Student: An arginine stands on a helix at the binding site of our target, a ubiquitin-like domain-containing protein from Myrtoideae.

Target sequence: MAAPITSIGTERIDVRVRGQDDRILYFKINRTARLSRLFNIYCERRQLDVQTVQFLYEGNRITGNQTPQALGLEDGAELCAFVHQTGGGRQQHGHPISR

Starting minibinder: SKEDRRMRAELLSYLEKLYEKHIIAAGDKKKAKEFKSIFKKFKKAVKDPGKYEESLKNVRQLAELMGLTEEEVKKLAQLYNDLLIDPWPLNQ

In silico complex, binder last:
Amino acid sequence: MAAPITSIGTERIDVRVRGQDDRILYFKINRTARLSRLFNIYCERRQLDVQTVQFLYEGNRITGNQTPQALGLEDGAELCAFVHQTGGGRQQHGHPISR
Amino acid sequence: SKEDRRMRAELLSYLEKLYEKHIIAAGDKKKAKEFKSIFKKFKKAVKDPGKYEESLKNVRQLAELMGLTEEEVKKLAQLYNDLLIDPWPLNQ
Repeated sequence: MAAPITSIGTERIDVRVRGQDDRILYFKINRTARLSRLFNIYCERRQLDVQTVQFLYEGNRITGNQTPQALGLEDGAELCAFVHQTGGGRQQHGHPISR
Repeated sequence: SKEDRRMRAELLSYLEKLYEKHIIAAGDKKKAKEFKSIFKKFKKAVKDPGKYEESLKNVRQLAELMGLTEEEVKKLAQLYNDLLIDPWPLNQ
């Protein structure tokens, strides 16, 4: 058995997500969980379309296929969520402002 | 939340599929009784954030009881490890 039963369940960490309005949601997640699960729950609770949201860690975009372990997130890590709706093709630099 | 319910439902459904494959198909009545007992405890524990350690113990017991293949352990681990245990009261 190359995938031992001990691979079921891993260490959990606290992660929080800060929205553009500075509201924060708190999550406890396994270090090996795919972040797409966190993104989906965050968007569901904030009544957002996950397709319109960018998630950042320390200013860098992160994706749903990554895990806390792969990103080196530690207990208490903070992510930022930015909602983008683009129809005009504005070139941006770090600001979540759109029309 | 819908995502929480969906994740739990997917996990529970997969466990039932494995039970049918490894225990029911083999006609092992002794293991079937044991599975039902542990699975009932697991279903209750996995809904309760305060019982995370109990749910972990239960799902590992089920995996061992069924004698899962390498591929099945990987998928079960993915489903369980992706399960988000939300400290919901802190989001108020």

Tutor: That is the target's Arg37. All structures and binding effects here are computed, not observed. Each variant mutates the binder and is compared with the incumbent, the best design so far.

Student: Binder Tyr52 touches target Arg12 and hydrogen-bonds to Asn30. Should I expect Tyr52Glu to leave binding intact, or change it?

Tutor: Expect it intact. Glutamate trades the hydrogen bond for a salt bridge with Arg12, perhaps an even exchange.

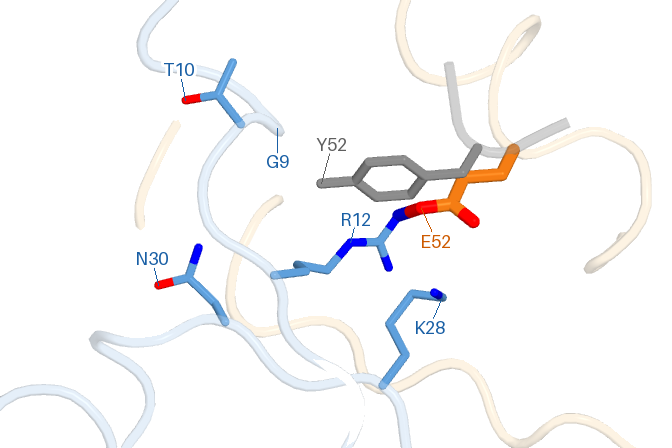
Tyr52Glu near target Arg12 and Asn30, with the old side chain gray, the new one orange and target residues blue. Throughout, dashed lines are the polar contacts of just the one model drawn; the text follows the consensus of the predictions, so the two can differ.

Student: Glu10 has no steady target contact. How does Glu10Tyr affect recognition?

Tutor: Predicted recognition is essentially the same. Tyrosine finds no lasting partner either.

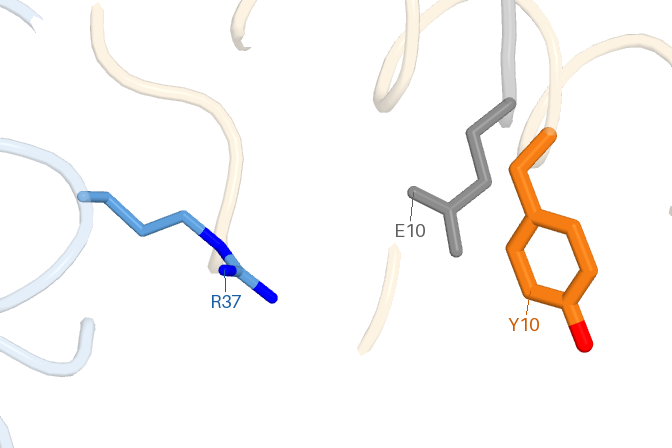
Glu10Tyr with target Arg37.

Student: Tyr80 rests on target Ile8 and Gly9, while Leu90 grazes target Tyr26. Does Tyr80Phe/Leu90Lys bind better?

Tutor: No, it is predicted to be about the same. Phenylalanine keeps both contacts, so the hydroxyl seems dispensable. Lys90 has no steady partner, and binder Asn91 lets go of the target.

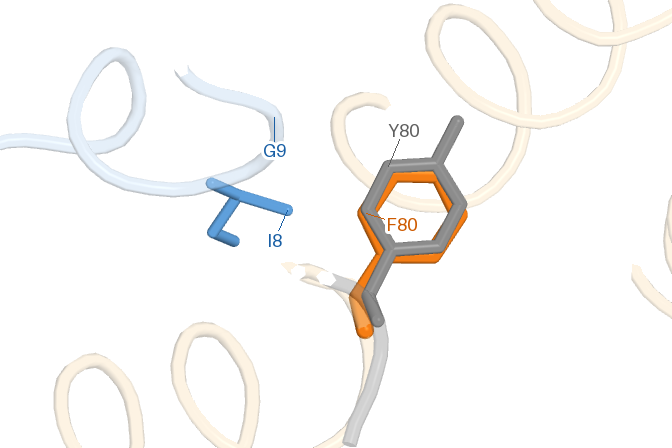
Tyr80Phe beside target Ile8 and Gly9.

Student: Glu3 forms a salt bridge with target Arg37 and touches Asn40. Should I expect Glu3Ala/Tyr80Leu, which also replaces that ring on Ile8, to change binding?

Tutor: Yes, for the worse, and no reliable pose is predicted. Losing either the charge or the ring could be responsible.

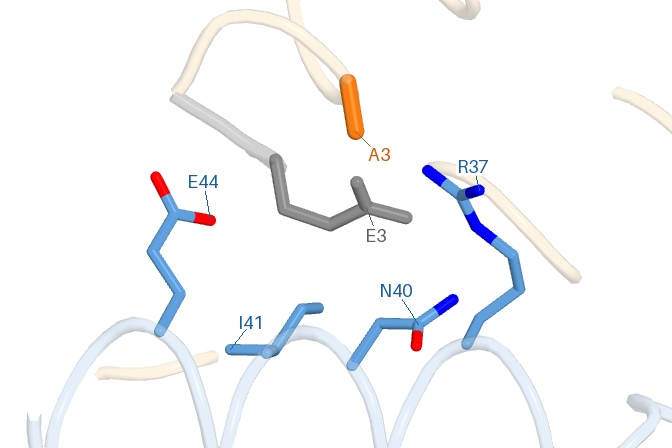
Glu3Ala near target Arg37 and Asn40.

Student: Lys74 touches target Ala3, and Asn91 lies against target Leu25 and Tyr26, bonding to the latter's backbone. What does Lys74Glu/Asn91Ser do to recognition?

Tutor: Essentially nothing, by prediction. Glu74 only brushes Ala3, and Ser91 target Ile24, so the original contacts appear expendable.

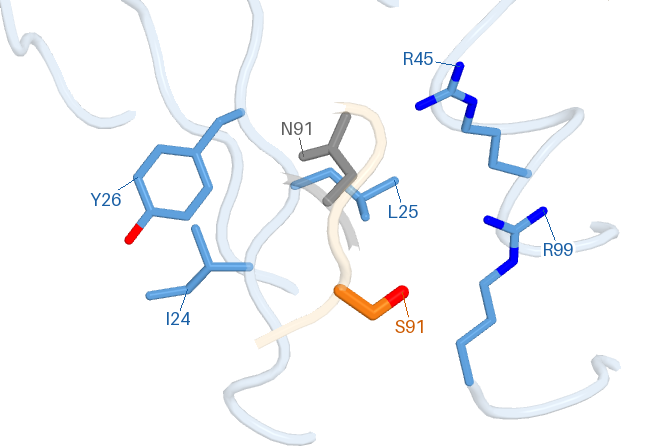
Asn91Ser near target Ile24, Leu25 and Tyr26.

Student: Asp82 holds target Arg34 by a salt bridge and a hydrogen bond to its backbone, and touches Arg37. Does Asp82Tyr bind better?

Tutor: No, it is predicted to be worse, with an uncertain pose. A bulky, neutral ring probably cannot replace a small acid beside these arginines.

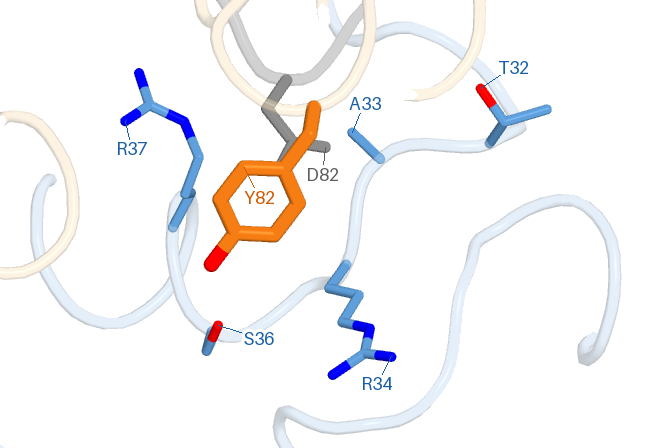
Asp82Tyr near target Arg34 and Arg37.

Student: Asn81 hydrogen-bonds to target Ser7, Gly9, Asn30 and Thr32, and Leu90 still grazes Tyr26. Should I expect Asn81Asp/Leu90Pro to change binding?

Tutor: Expect a change for the better, making this the incumbent. Asp81 keeps the Gly9 and Thr32 bonds, binder Ile85 gains target Ala33, and Pro90 has no steady contact. Aspartate may accept hydrogen bonds more strongly, or proline may stiffen the tail; neither is tested alone.

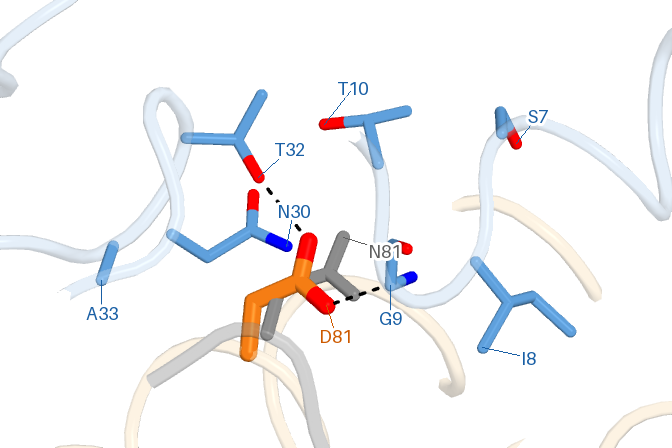
Asn81Asp among target Gly9, Asn30 and Thr32.

Student: Glu3 now touches target Arg37 and hydrogen-bonds to Asn40. How does Glu3Asp affect recognition?

Tutor: It looks essentially the same in the prediction. The shorter acid hardly reaches either residue, suggesting those close contacts matter little.

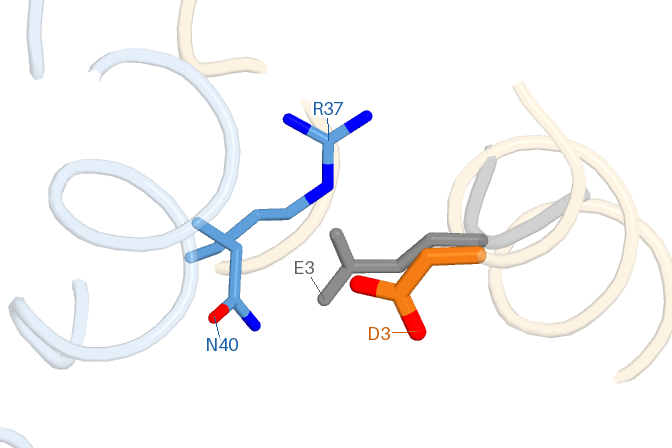
Glu3Asp near target Arg37 and Asn40.

Student: Ala63 touches target Ile5. Does Ala63Ile bind better?

Tutor: Yes, it is predicted to, and it joins the incumbent. Isoleucine reaches target Ile8, as does binder Val59, plausibly burying more hydrophobic surface. Binder Gln92 also gains target Tyr26.

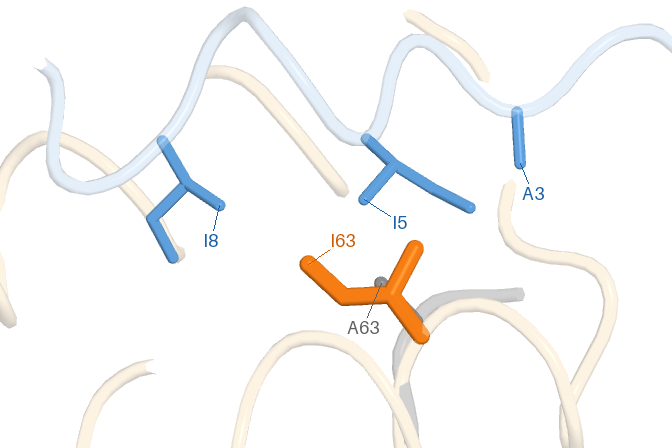
Ala63Ile beside target Ile5 and Ile8.

Student: Gln92 lies against target Leu25 and Tyr26, bonding to Tyr26's backbone. Should I expect Gln92Phe to leave binding intact?

Tutor: No, predicted binding is far worse. Phenylalanine finds no steady contact, and the backbones of binder Leu83 and Ile85 lose their bonds to target Arg37. The amide may help hold the tail in place.

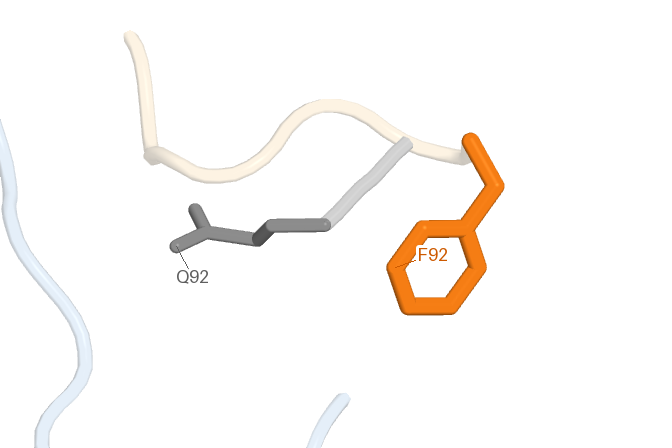
Gln92Phe, with the old binder laid onto the new pose and no target residue close enough to draw.

Student: Asp86 forms a salt bridge with target Arg12 and pairs backbones with Lys28. What does Asp86Phe do to recognition?

Tutor: Predicted recognition suffers. The backbone pairing survives and the ring touches Arg12, but the salt bridge goes, as does binder Leu84's bond to that arginine. Packing seems a poor substitute for charge here.

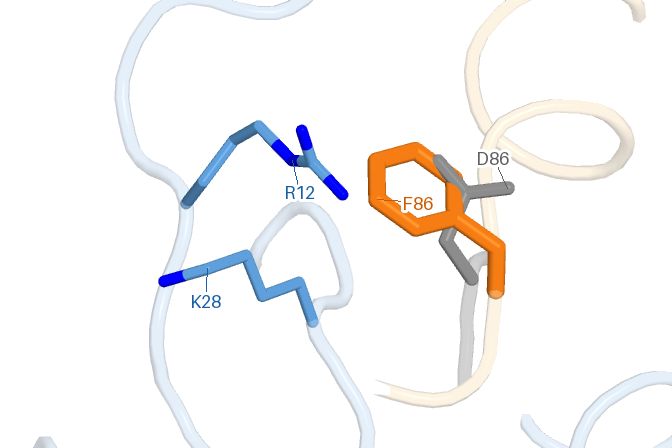
Asp86Phe beside target Arg12 and Lys28.

Student: Glu64 touches target Ile5, while Asp81 bonds to target Gly9 and Thr32 and touches Asn30 and Ala33. Does Glu64Pro/Asp81Glu bind better?

Tutor: No, the prediction is far worse, without a dependable pose. Proline may disrupt the binder's third helix, or glutamate may be too long for its niche.

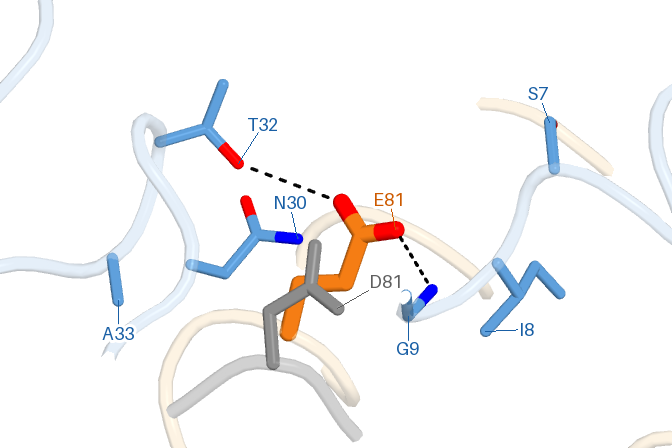
Asp81Glu among target Gly9, Asn30 and Thr32.

Student: Arg60 leans on target Ile5 and hydrogen-bonds to Ile8's backbone. Should I expect Arg60Tyr to change binding?

Tutor: Expect it far worse, with no trustworthy placement. A rigid ring probably cannot copy arginine's flexible reach to that backbone.

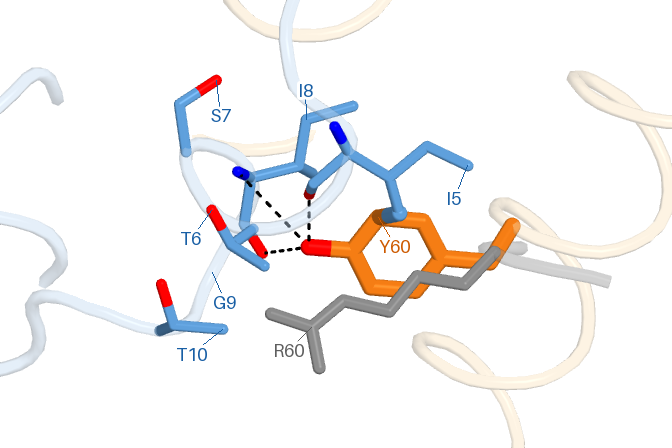
Arg60Tyr near target Ile5 and Ile8.

Student: Asp4 forms a salt bridge with target Arg37. How does Asp4Tyr affect recognition?

Tutor: Predicted recognition improves, so the incumbent takes this mutation. Yet tyrosine only skims Arg37, and binder Asp81 loses its bond to target Gly9. The contacts don't explain the gain.

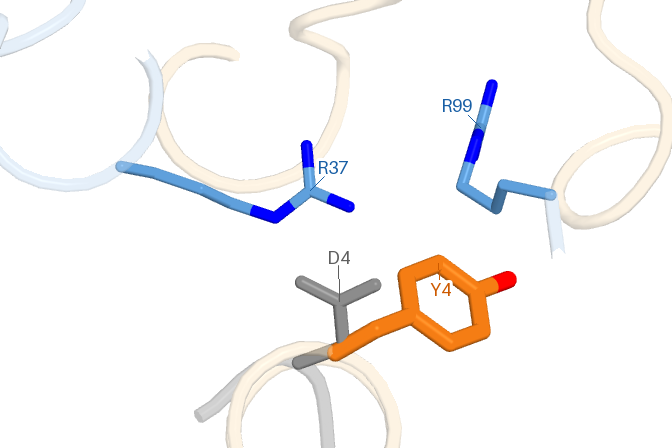
Asp4Tyr near target Arg37.

Student: Asp48 has no steady target contact, and Pro87 nestles against target Phe27, Ile41 and Arg45. Does Asp48Glu/Pro87Trp bind better?

Tutor: No, it is predicted to be far worse. Glu48 stays uninvolved, while tryptophan keeps Phe27 and Ile41 but loses Arg45, and nearby binder contacts to target Arg12 and Ala33 vanish. Tryptophan's bulk is the likelier cause, though it isn't isolated.

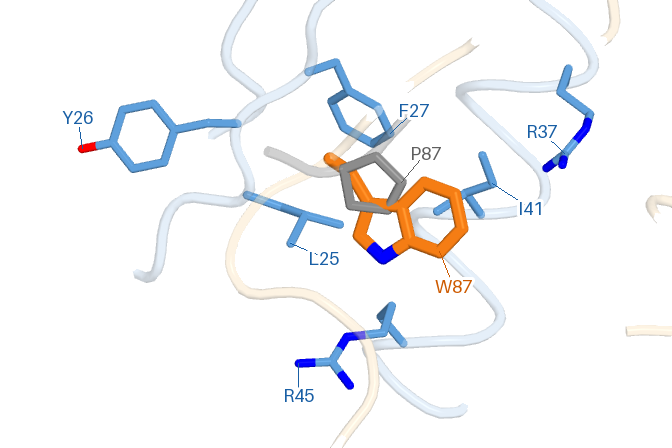
Pro87Trp near target Phe27, Ile41 and Arg45.

Student: Ile85 sits against target Ile29, Ala33 and Leu38. Its backbone bonds to target Arg37, and Pro90's to Arg45. Should I expect Ile85Ser/Pro90Lys to leave binding intact?

Tutor: No, the prediction is far worse, and the pose is unreliable. Lys90 was tolerated in an earlier setting, so I suspect serine, which is too small and polar for that hydrophobic patch. Losing proline may contribute.

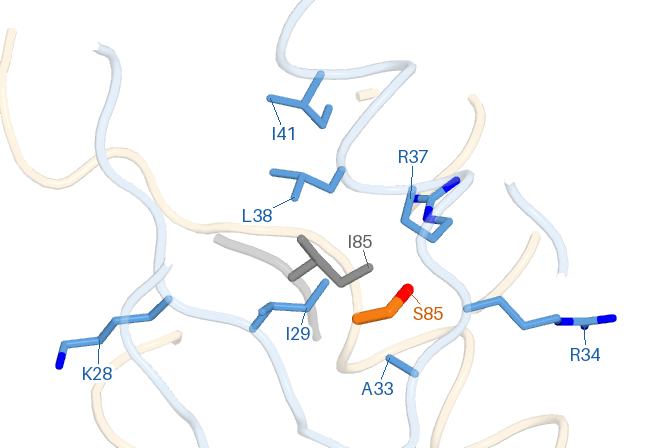
Ile85Ser near target Ile29, Ala33 and Leu38.

Student: Which design is best overall?

Tutor: The one carrying Asp4Tyr/Ala63Ile/Asn81Asp/Leu90Pro, with a confidently modelled interface and far better predicted binding than the start.

Final sequence: SKEYRRMRAELLSYLEKLYEKHIIAAGDKKKAKEFKSIFKKFKKAVKDPGKYEESLKNVRQLIELMGLTEEEVKKLAQLYDDLLIDPWPPNQ

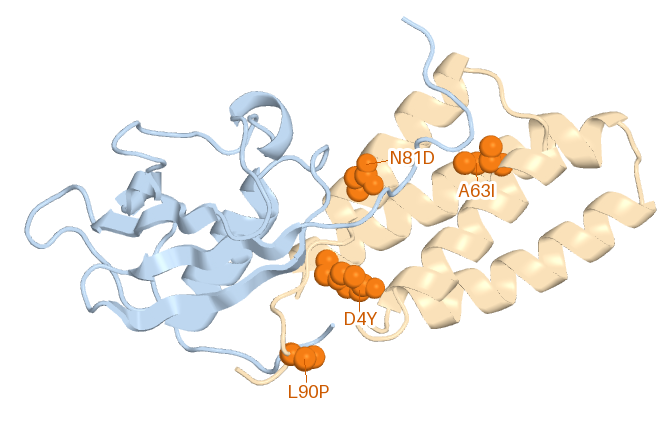
The final complex, with the target pale blue, the binder pale orange and side chains that differ from the start as orange spheres.

Student: What does this target want from a binder?

Tutor: The predictions favor hydrophobic cover for target Ile5 and Ile8, from binder Ile63 and probably a ring at 80, with Arg60 bonding to the target backbone. They favor short acids at binder positions 82 and 86, facing target Arg34 and Arg12, and a short hydrogen-bond acceptor at 81, by target Thr32.

Along the binder's tail, they favor backbone pairing with target Tyr26 and Lys28, and an amide at 92. Paired mutations also suggest keeping hydrophobic Ile85 against target Ile29 and Leu38, and compact Pro87 against target Phe27 and Ile41.

They disfavor aromatic replacements at binder positions 60, 82, 86 and 92 and, less certainly, proline at 64. Not every salt bridge needs keeping, though: near target Arg37, they prefer tyrosine to aspartate at binder position 4.